# Fitting a minibinder to a DUF2922 domain, edit by edit

The surface this binder covers joins an exposed strand, one side of a helix and the neighbouring loops, offering both backbone hydrogen bonds and nonpolar side chains. It belongs to a DUF2922 domain-containing protein from Eubacteriales.

Target sequence: MKEKRLLMTFKNTLGNSFTITVDNPREDLQEQEIIDAMNLIKDKNIFQPKGYDIAQCVSAKVVDSTTTEYDLEV

Starting minibinder, 93 residues: NEEEEKEEKEELSPGYYSTAESFDIMTRLIRRLRKLIKEGEKDLKEIARLFLALEVLHTVMSRYIPIEENPELAKISKEYYKVKKKAEKVLSQ

Here is the predicted structure of the unmutated complex.
Amino acid sequence: MKEKRLLMTFKNTLGNSFTITVDNPREDLQEQEIIDAMNLIKDKNIFQPKGYDIAQCVSAKVVDSTTTEYDLEV
Amino acid sequence: NEEEEKEEKEELSPGYYSTAESFDIMTRLIRRLRKLIKEGEKDLKEIARLFLALEVLHTVMSRYIPIEENPELAKISKEYYKVKKKAEKVLSQ
Repeated sequence: MKEKRLLMTFKNTLGNSFTITVDNPREDLQEQEIIDAMNLIKDKNIFQPKGYDIAQCVSAKVVDSTTTEYDLEV
Repeated sequence: NEEEEKEEKEELSPGYYSTAESFDIMTRLIRRLRKLIKEGEKDLKEIARLFLALEVLHTVMSRYIPIEENPELAKISKEYYKVKKKAEKVLSQ
């Protein structure tokens, strides 16, 4: 079972980091598409995390995870 | 008033936005735009600013998430295109 999350991390003008996550992004997502999207979010200034404008695109990560559940009944 | 160390509760914004929170923001922007347009809002800059935020979010989320596999995004996208037609008409006057 595979679950992917795209994590886009920014900093506001105060230096605080915040991350936007996207669950199960397209498998064929290209790096340039991510860069363009992050710059769009920053340049258009649509978020003010903790009340301050976004100042910097810091990083993007794609995290793969696998979950296994164990049923522990007595 | 304890000027003492408060929890970090004073910085009330979370350090991240989930997909669900992004969808909620898009839904709230759609609702607010409809209200402003219906009420004949004269401040076109406010309508333009809200529509820009909605358009950016819709563009980003639609590029990342297959709309055919996400019913909530599909519903939001349908409402987005409806409000887009109205907003573009108002902003082109």

Every structure and binding effect here is predicted by computer, not measured. Each round edits the incumbent, the best binder so far, and is judged against it.

## Round 1: Y64W

Q: What does Y64W, in the binder's third helix, do?

A: It brings a large predicted loss. Y64 nestles among target L6, M8, V22, L29, I34 and A37, and its backbone bonds to target R26. The variant cannot be placed reliably, perhaps because tryptophan is too bulky for this pocket.

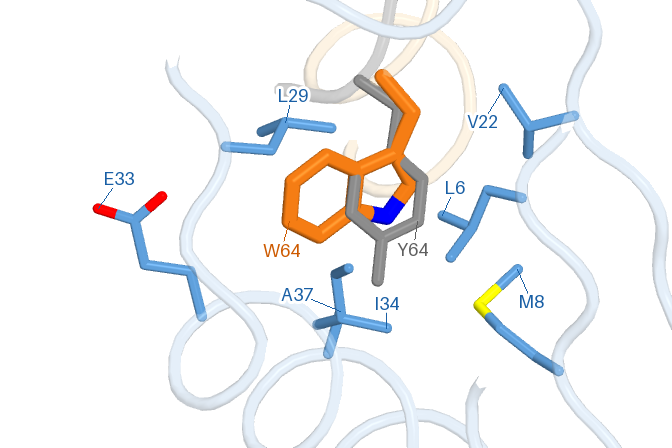
Y64W with target L6, M8, V22, L29, I34 and A37, showing the old side chain gray, the new one orange and target residues blue. Here and below, any dashes link polar atoms that lie close in one sampled model; the description keeps to bonds found in a majority of the models.

## Round 2: Y17L

Q: How does Y17L, in the loop before the second helix, fare?

A: The predicted gain is large, and this becomes the incumbent. Y17 pairs its backbone with target T19 and T21 and rests against target F47. L17 does the same while also reaching target F18 and I20, suggesting that a branched aliphatic side chain fits better beside the strand.

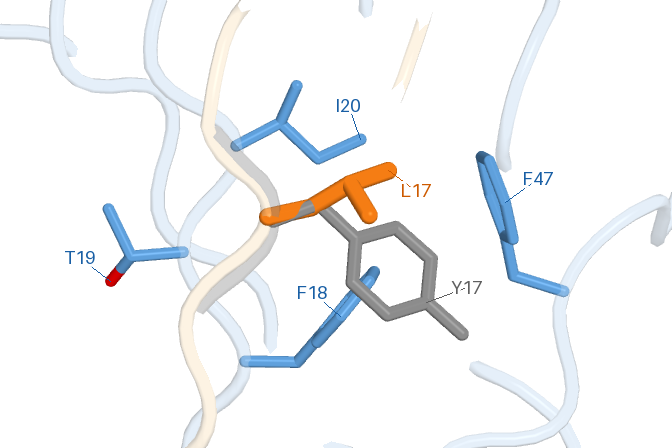
Y17L beside target F18, T19, I20 and F47.

## Round 3: L17Y and R63E

Q: What if L17Y is paired with R63E in the third helix?

A: A large predicted loss follows. In the incumbent, L17 lies against the target strand and R63 hydrogen-bonds through its backbone to target R26. The variant has no dependable binding geometry, and this round cannot separate the restored ring from the reversed charge.

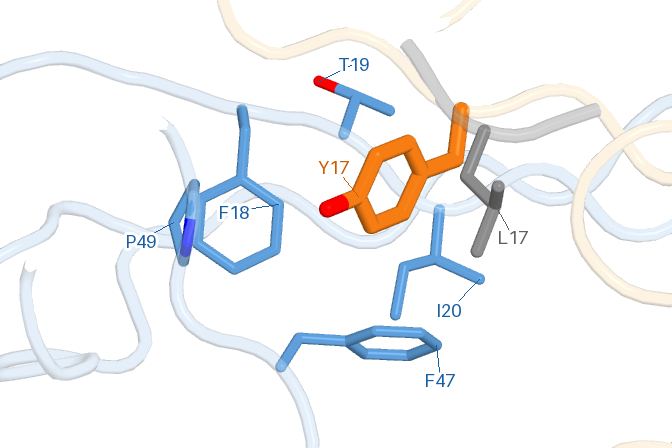
L17Y with target F18, T19, I20, F47 and P49.

## Round 4: I65E

Q: What comes of I65E, just past the third helix?

A: The result is a large predicted loss. I65 leans on target V22, whereas the variant finds no convincing placement. A carboxylate is probably a poor partner for that nonpolar side chain.

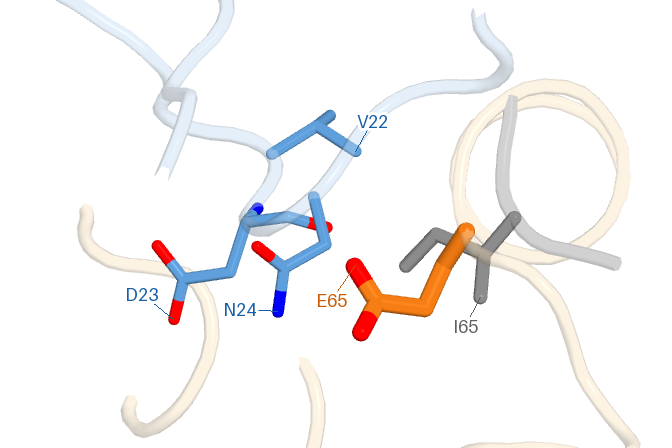
I65E near target V22, D23 and N24.

## Round 5: E8W and L52W

Q: How do E8W in the first helix and L52W in the third perform together?

A: They give a predicted loss. Position 8 has no lasting target contact either way, and W52 meets target K44 as L52 does. Binder L12 and S13 even pick up contacts around target F47 and Q48, so the contacts leave this loss unexplained.

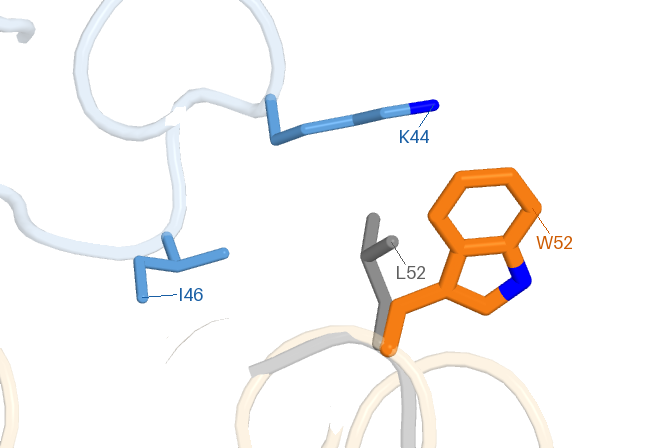
L52W beside target K44 and I46.

## Round 6: V60S

Q: What is the effect of V60S in the third helix?

A: It causes a large predicted loss. V60 sits against A37 and I41 on the target helix, and with serine the modelled arrangement becomes uncertain. A small polar group likely covers this hydrophobic patch poorly.

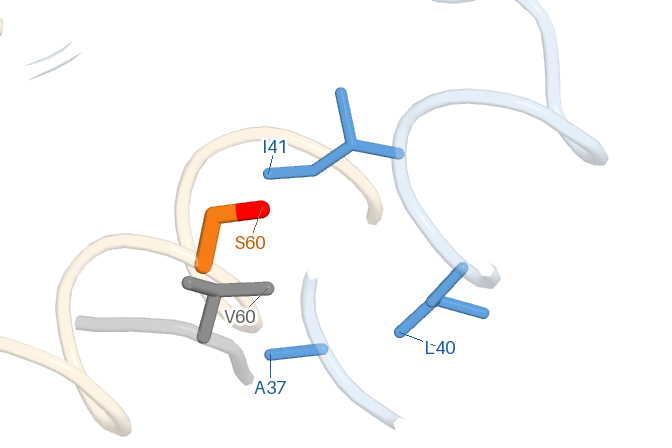
V60S laid onto the earlier design's pose, with target A37, L40 and I41.

## Round 7: Y16N

Q: Where does the loop edit Y16N lead?

A: To a predicted gain and a new incumbent. Like Y16, N16 touches target T19, but it also hydrogen-bonds to that residue's backbone. Binder G15 gives up its bond to target T19, while binder L12 engages target F47 and Q48, and binder S13 bonds to the same Q48. The benefit may come from a resettling of the whole loop.

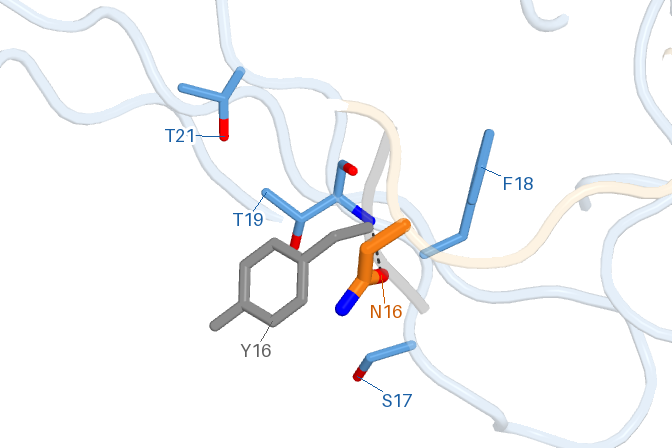
Y16N with target S17, F18, T19 and T21.

## Round 8: P66W

Q: What happens with P66W, in the loop after the third helix?

A: Predicted binding is about the same, so P66 stays. Both residues lie against target R26, and the larger ring finds no additional partner.

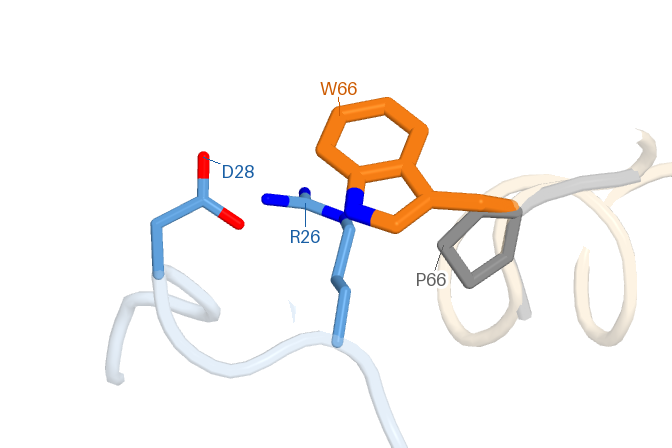
P66W near target R26 and D28.

## Round 9: S13D

Q: How does the design respond to S13D, just after the first helix?

A: The prediction is a tie, and the incumbent stands. S13 hydrogen-bonds to the backbone of target Q48, while D13 turns to that of target K50 and G51. One polar attachment seems to substitute for another.

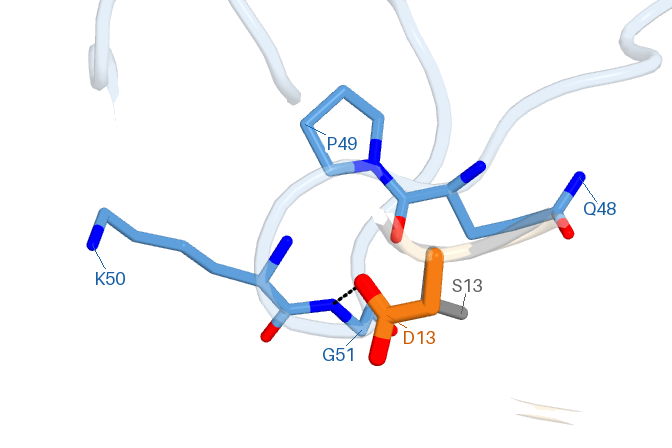
S13D with target Q48, P49, K50 and G51.

## Round 10: V56E

Q: What does V56E do in the third helix?

A: It produces a large predicted loss. V56 fits among target L40, I41, K44 and I46. E56 keeps the latter two and reaches target F47, but leaves the first two, and binder L17, A53 and V60 also shed contacts. Burying a charge here probably costs more than the nearby lysine can repay.

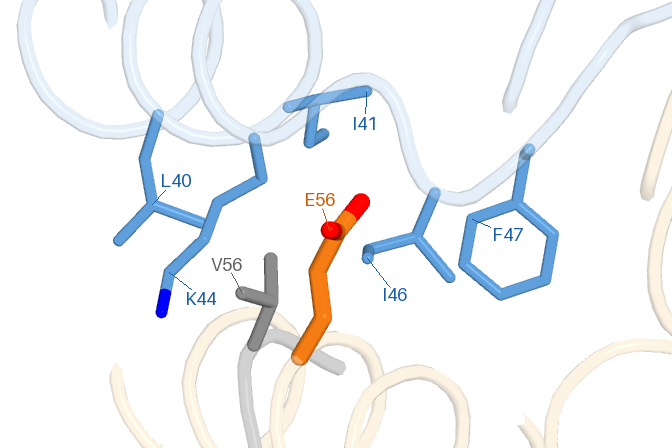
V56E among target L40, I41, K44, I46 and F47.

## Round 11: G15N

Q: What follows when G15N adds a side chain to the loop?

A: Little changes in predicted binding, and G15 is kept. Glycine only grazes target F18, and asparagine merely brushes target S17, F18, T19 and K50. Binder N16 stops resting on target T19, at no evident cost.

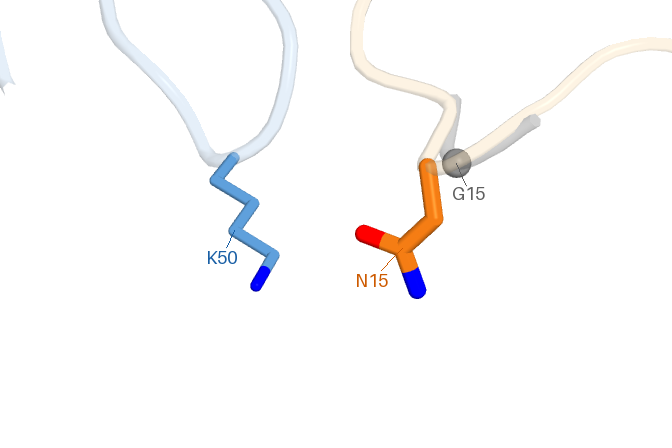
G15N near target K50.

## Round 12: L17Y

Q: How does L17Y fare alone, with N16 now in place?

A: A large predicted loss results. Y17 preserves the backbone bonds to target T19 and T21 and touches target I20 and F47, but loses target F18. Together with round 2, this suggests that side-chain fit matters even when backbone pairing is intact.

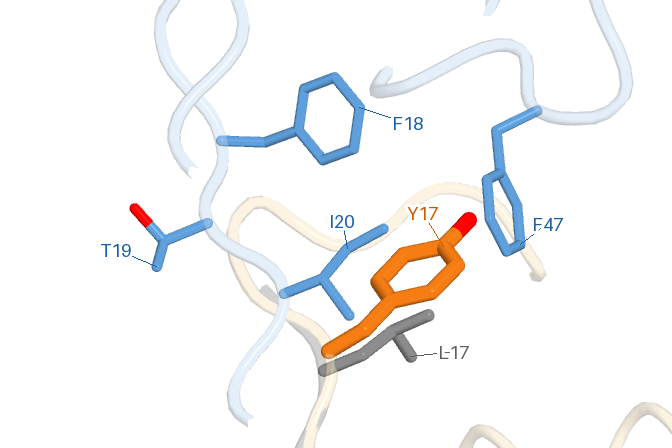
L17Y beside target F18, T19, I20 and F47.

## Round 13: N16S

Q: What about N16S, a shorter polar side chain in the same loop?

A: It is neutral in the prediction, so N16 remains. S16 only skims target F18 and T19 and lacks asparagine's hydrogen bond, while binder S13 gains a backbone bond to target K50. The gain in round 7 may therefore owe more to removing tyrosine than to one particular bond.

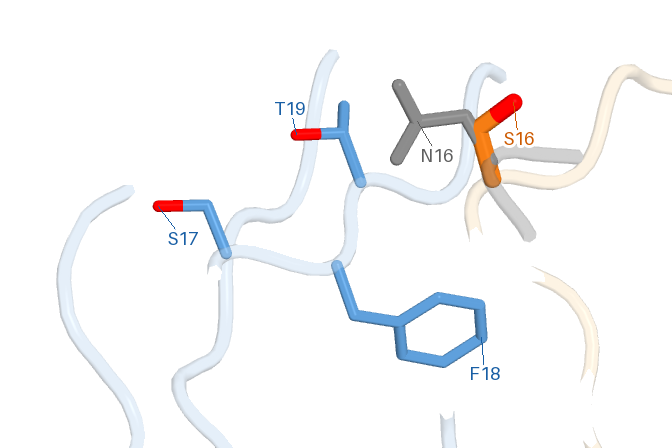
N16S with target S17, F18 and T19.

## Round 14: E11M and Y64L

Q: What do E11M in the first helix and Y64L in the third yield?

A: A predicted gain, and both edits join the incumbent. Position 11 stays at the fringe of target F47. L64 retains target L6, M8, V22, L29 and A37 and the backbone bond to target R26, losing only target I34. Leucine may suit this oily pocket by sparing it a hydroxyl, but neither edit is tested alone, so the credit cannot be assigned.

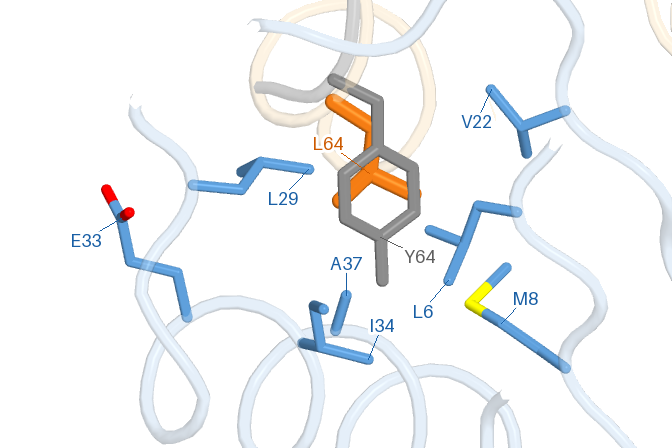
Y64L among target L6, M8, V22, L29, I34 and A37.

## Round 15: I25W and A53M

Q: How does I25W in the second helix, with A53M in the third, turn out?

A: The pair shows a predicted loss. I25 rests on target F47, but W25 has no consistent partner, and binder L12 also lets go of that ring. M53 meets target I46 as A53 does. Uncovering target F47 is a plausible cause, though either edit could contribute.

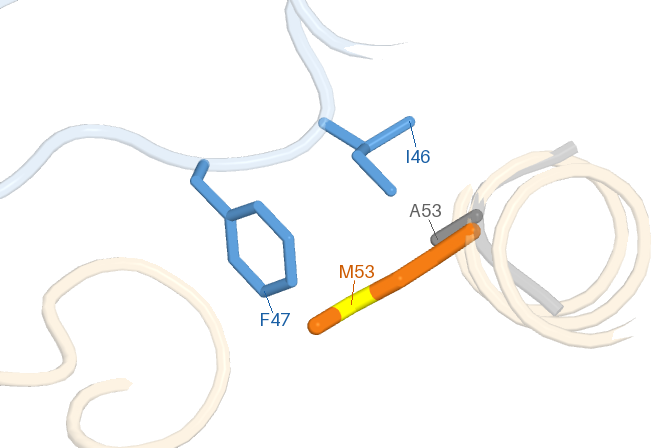
A53M beside target I46 and F47.

## Round 16: L12G and L17R

Q: What happens when L12G, ending the first helix, accompanies L17R?

A: Together they incur a large predicted loss. G12 loses leucine's hold on target F47 and Q48, and binder S13 and P14 lose contacts too, despite new hydrogen bonds from binder G15 and T19. R17 keeps the partners of L17 but brings charge to a nonpolar site. A looser backbone, that charge or both may be responsible.

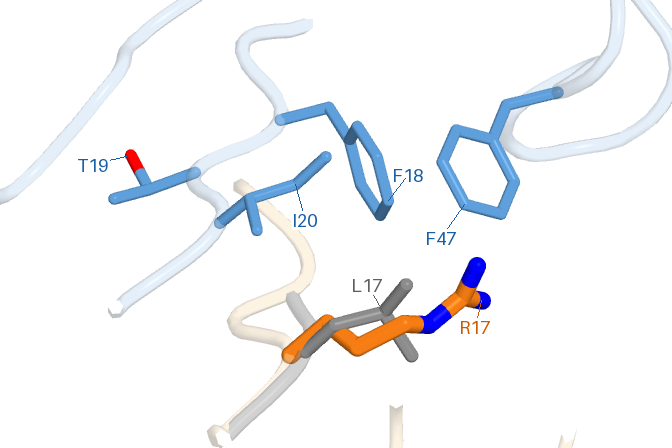
L17R with target F18, T19, I20 and F47.

## Round 17: T59I

Q: What does T59I in the third helix bring?

A: Neither gain nor loss is predicted, and T59 stays. Both side chains touch target L40. Binder L57 adds a contact with target I46, but the extra nonpolar surface apparently offers little.

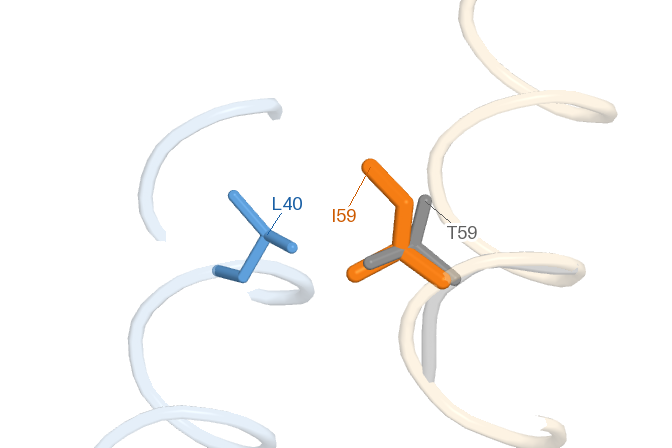
T59I beside target L40.

## The final design: E11M, Y16N, Y17L and Y64L

The incumbent from round 14 ranks best overall, with a large predicted gain over the start and a confidently modelled interface.

Final sequence: NEEEEKEEKEMLSPGNLSTAESFDIMTRLIRRLRKLIKEGEKDLKEIARLFLALEVLHTVMSRLIPIEENPELAKISKEYYKVKKKAEKVLSQ

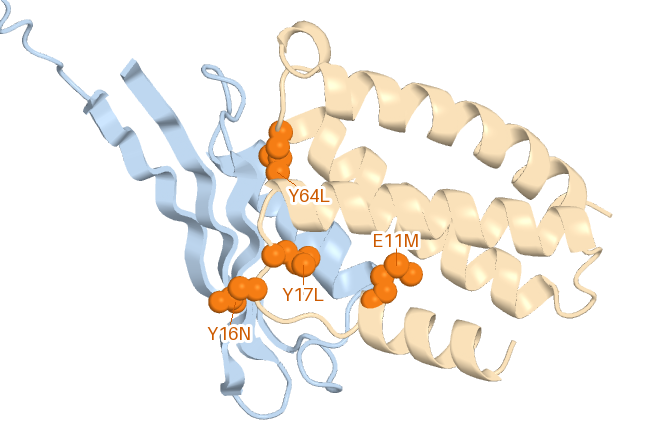
The final complex, with the target pale blue, the binder pale orange and side chains that differ from the start as orange spheres.

## What this target wants from a binder

The predictions favor backbone pairing with target T19 and T21, supported by well-fitted nonpolar side chains. Binder position 17 gives the clearest lesson: leucine, reaching target F18, I20 and F47, does much better than tyrosine. Beside it, position 16 favors a small polar residue, with asparagine and serine about equal.

Along the binder's third helix and just beyond, the predictions favor hydrophobic V56, V60 and I65 against the target helix and target V22. They argue against glutamate at 56 or 65 and serine at 60. Binder position 64 accommodates tyrosine or, alongside M11, leucine, while tryptophan is best avoided.

Binder L12 and I25 cover target F47 and appear worth keeping, although that evidence comes from paired edits. Binder positions 13, 15, 59 and 66 tolerate the substitutions tried, with no predicted benefit.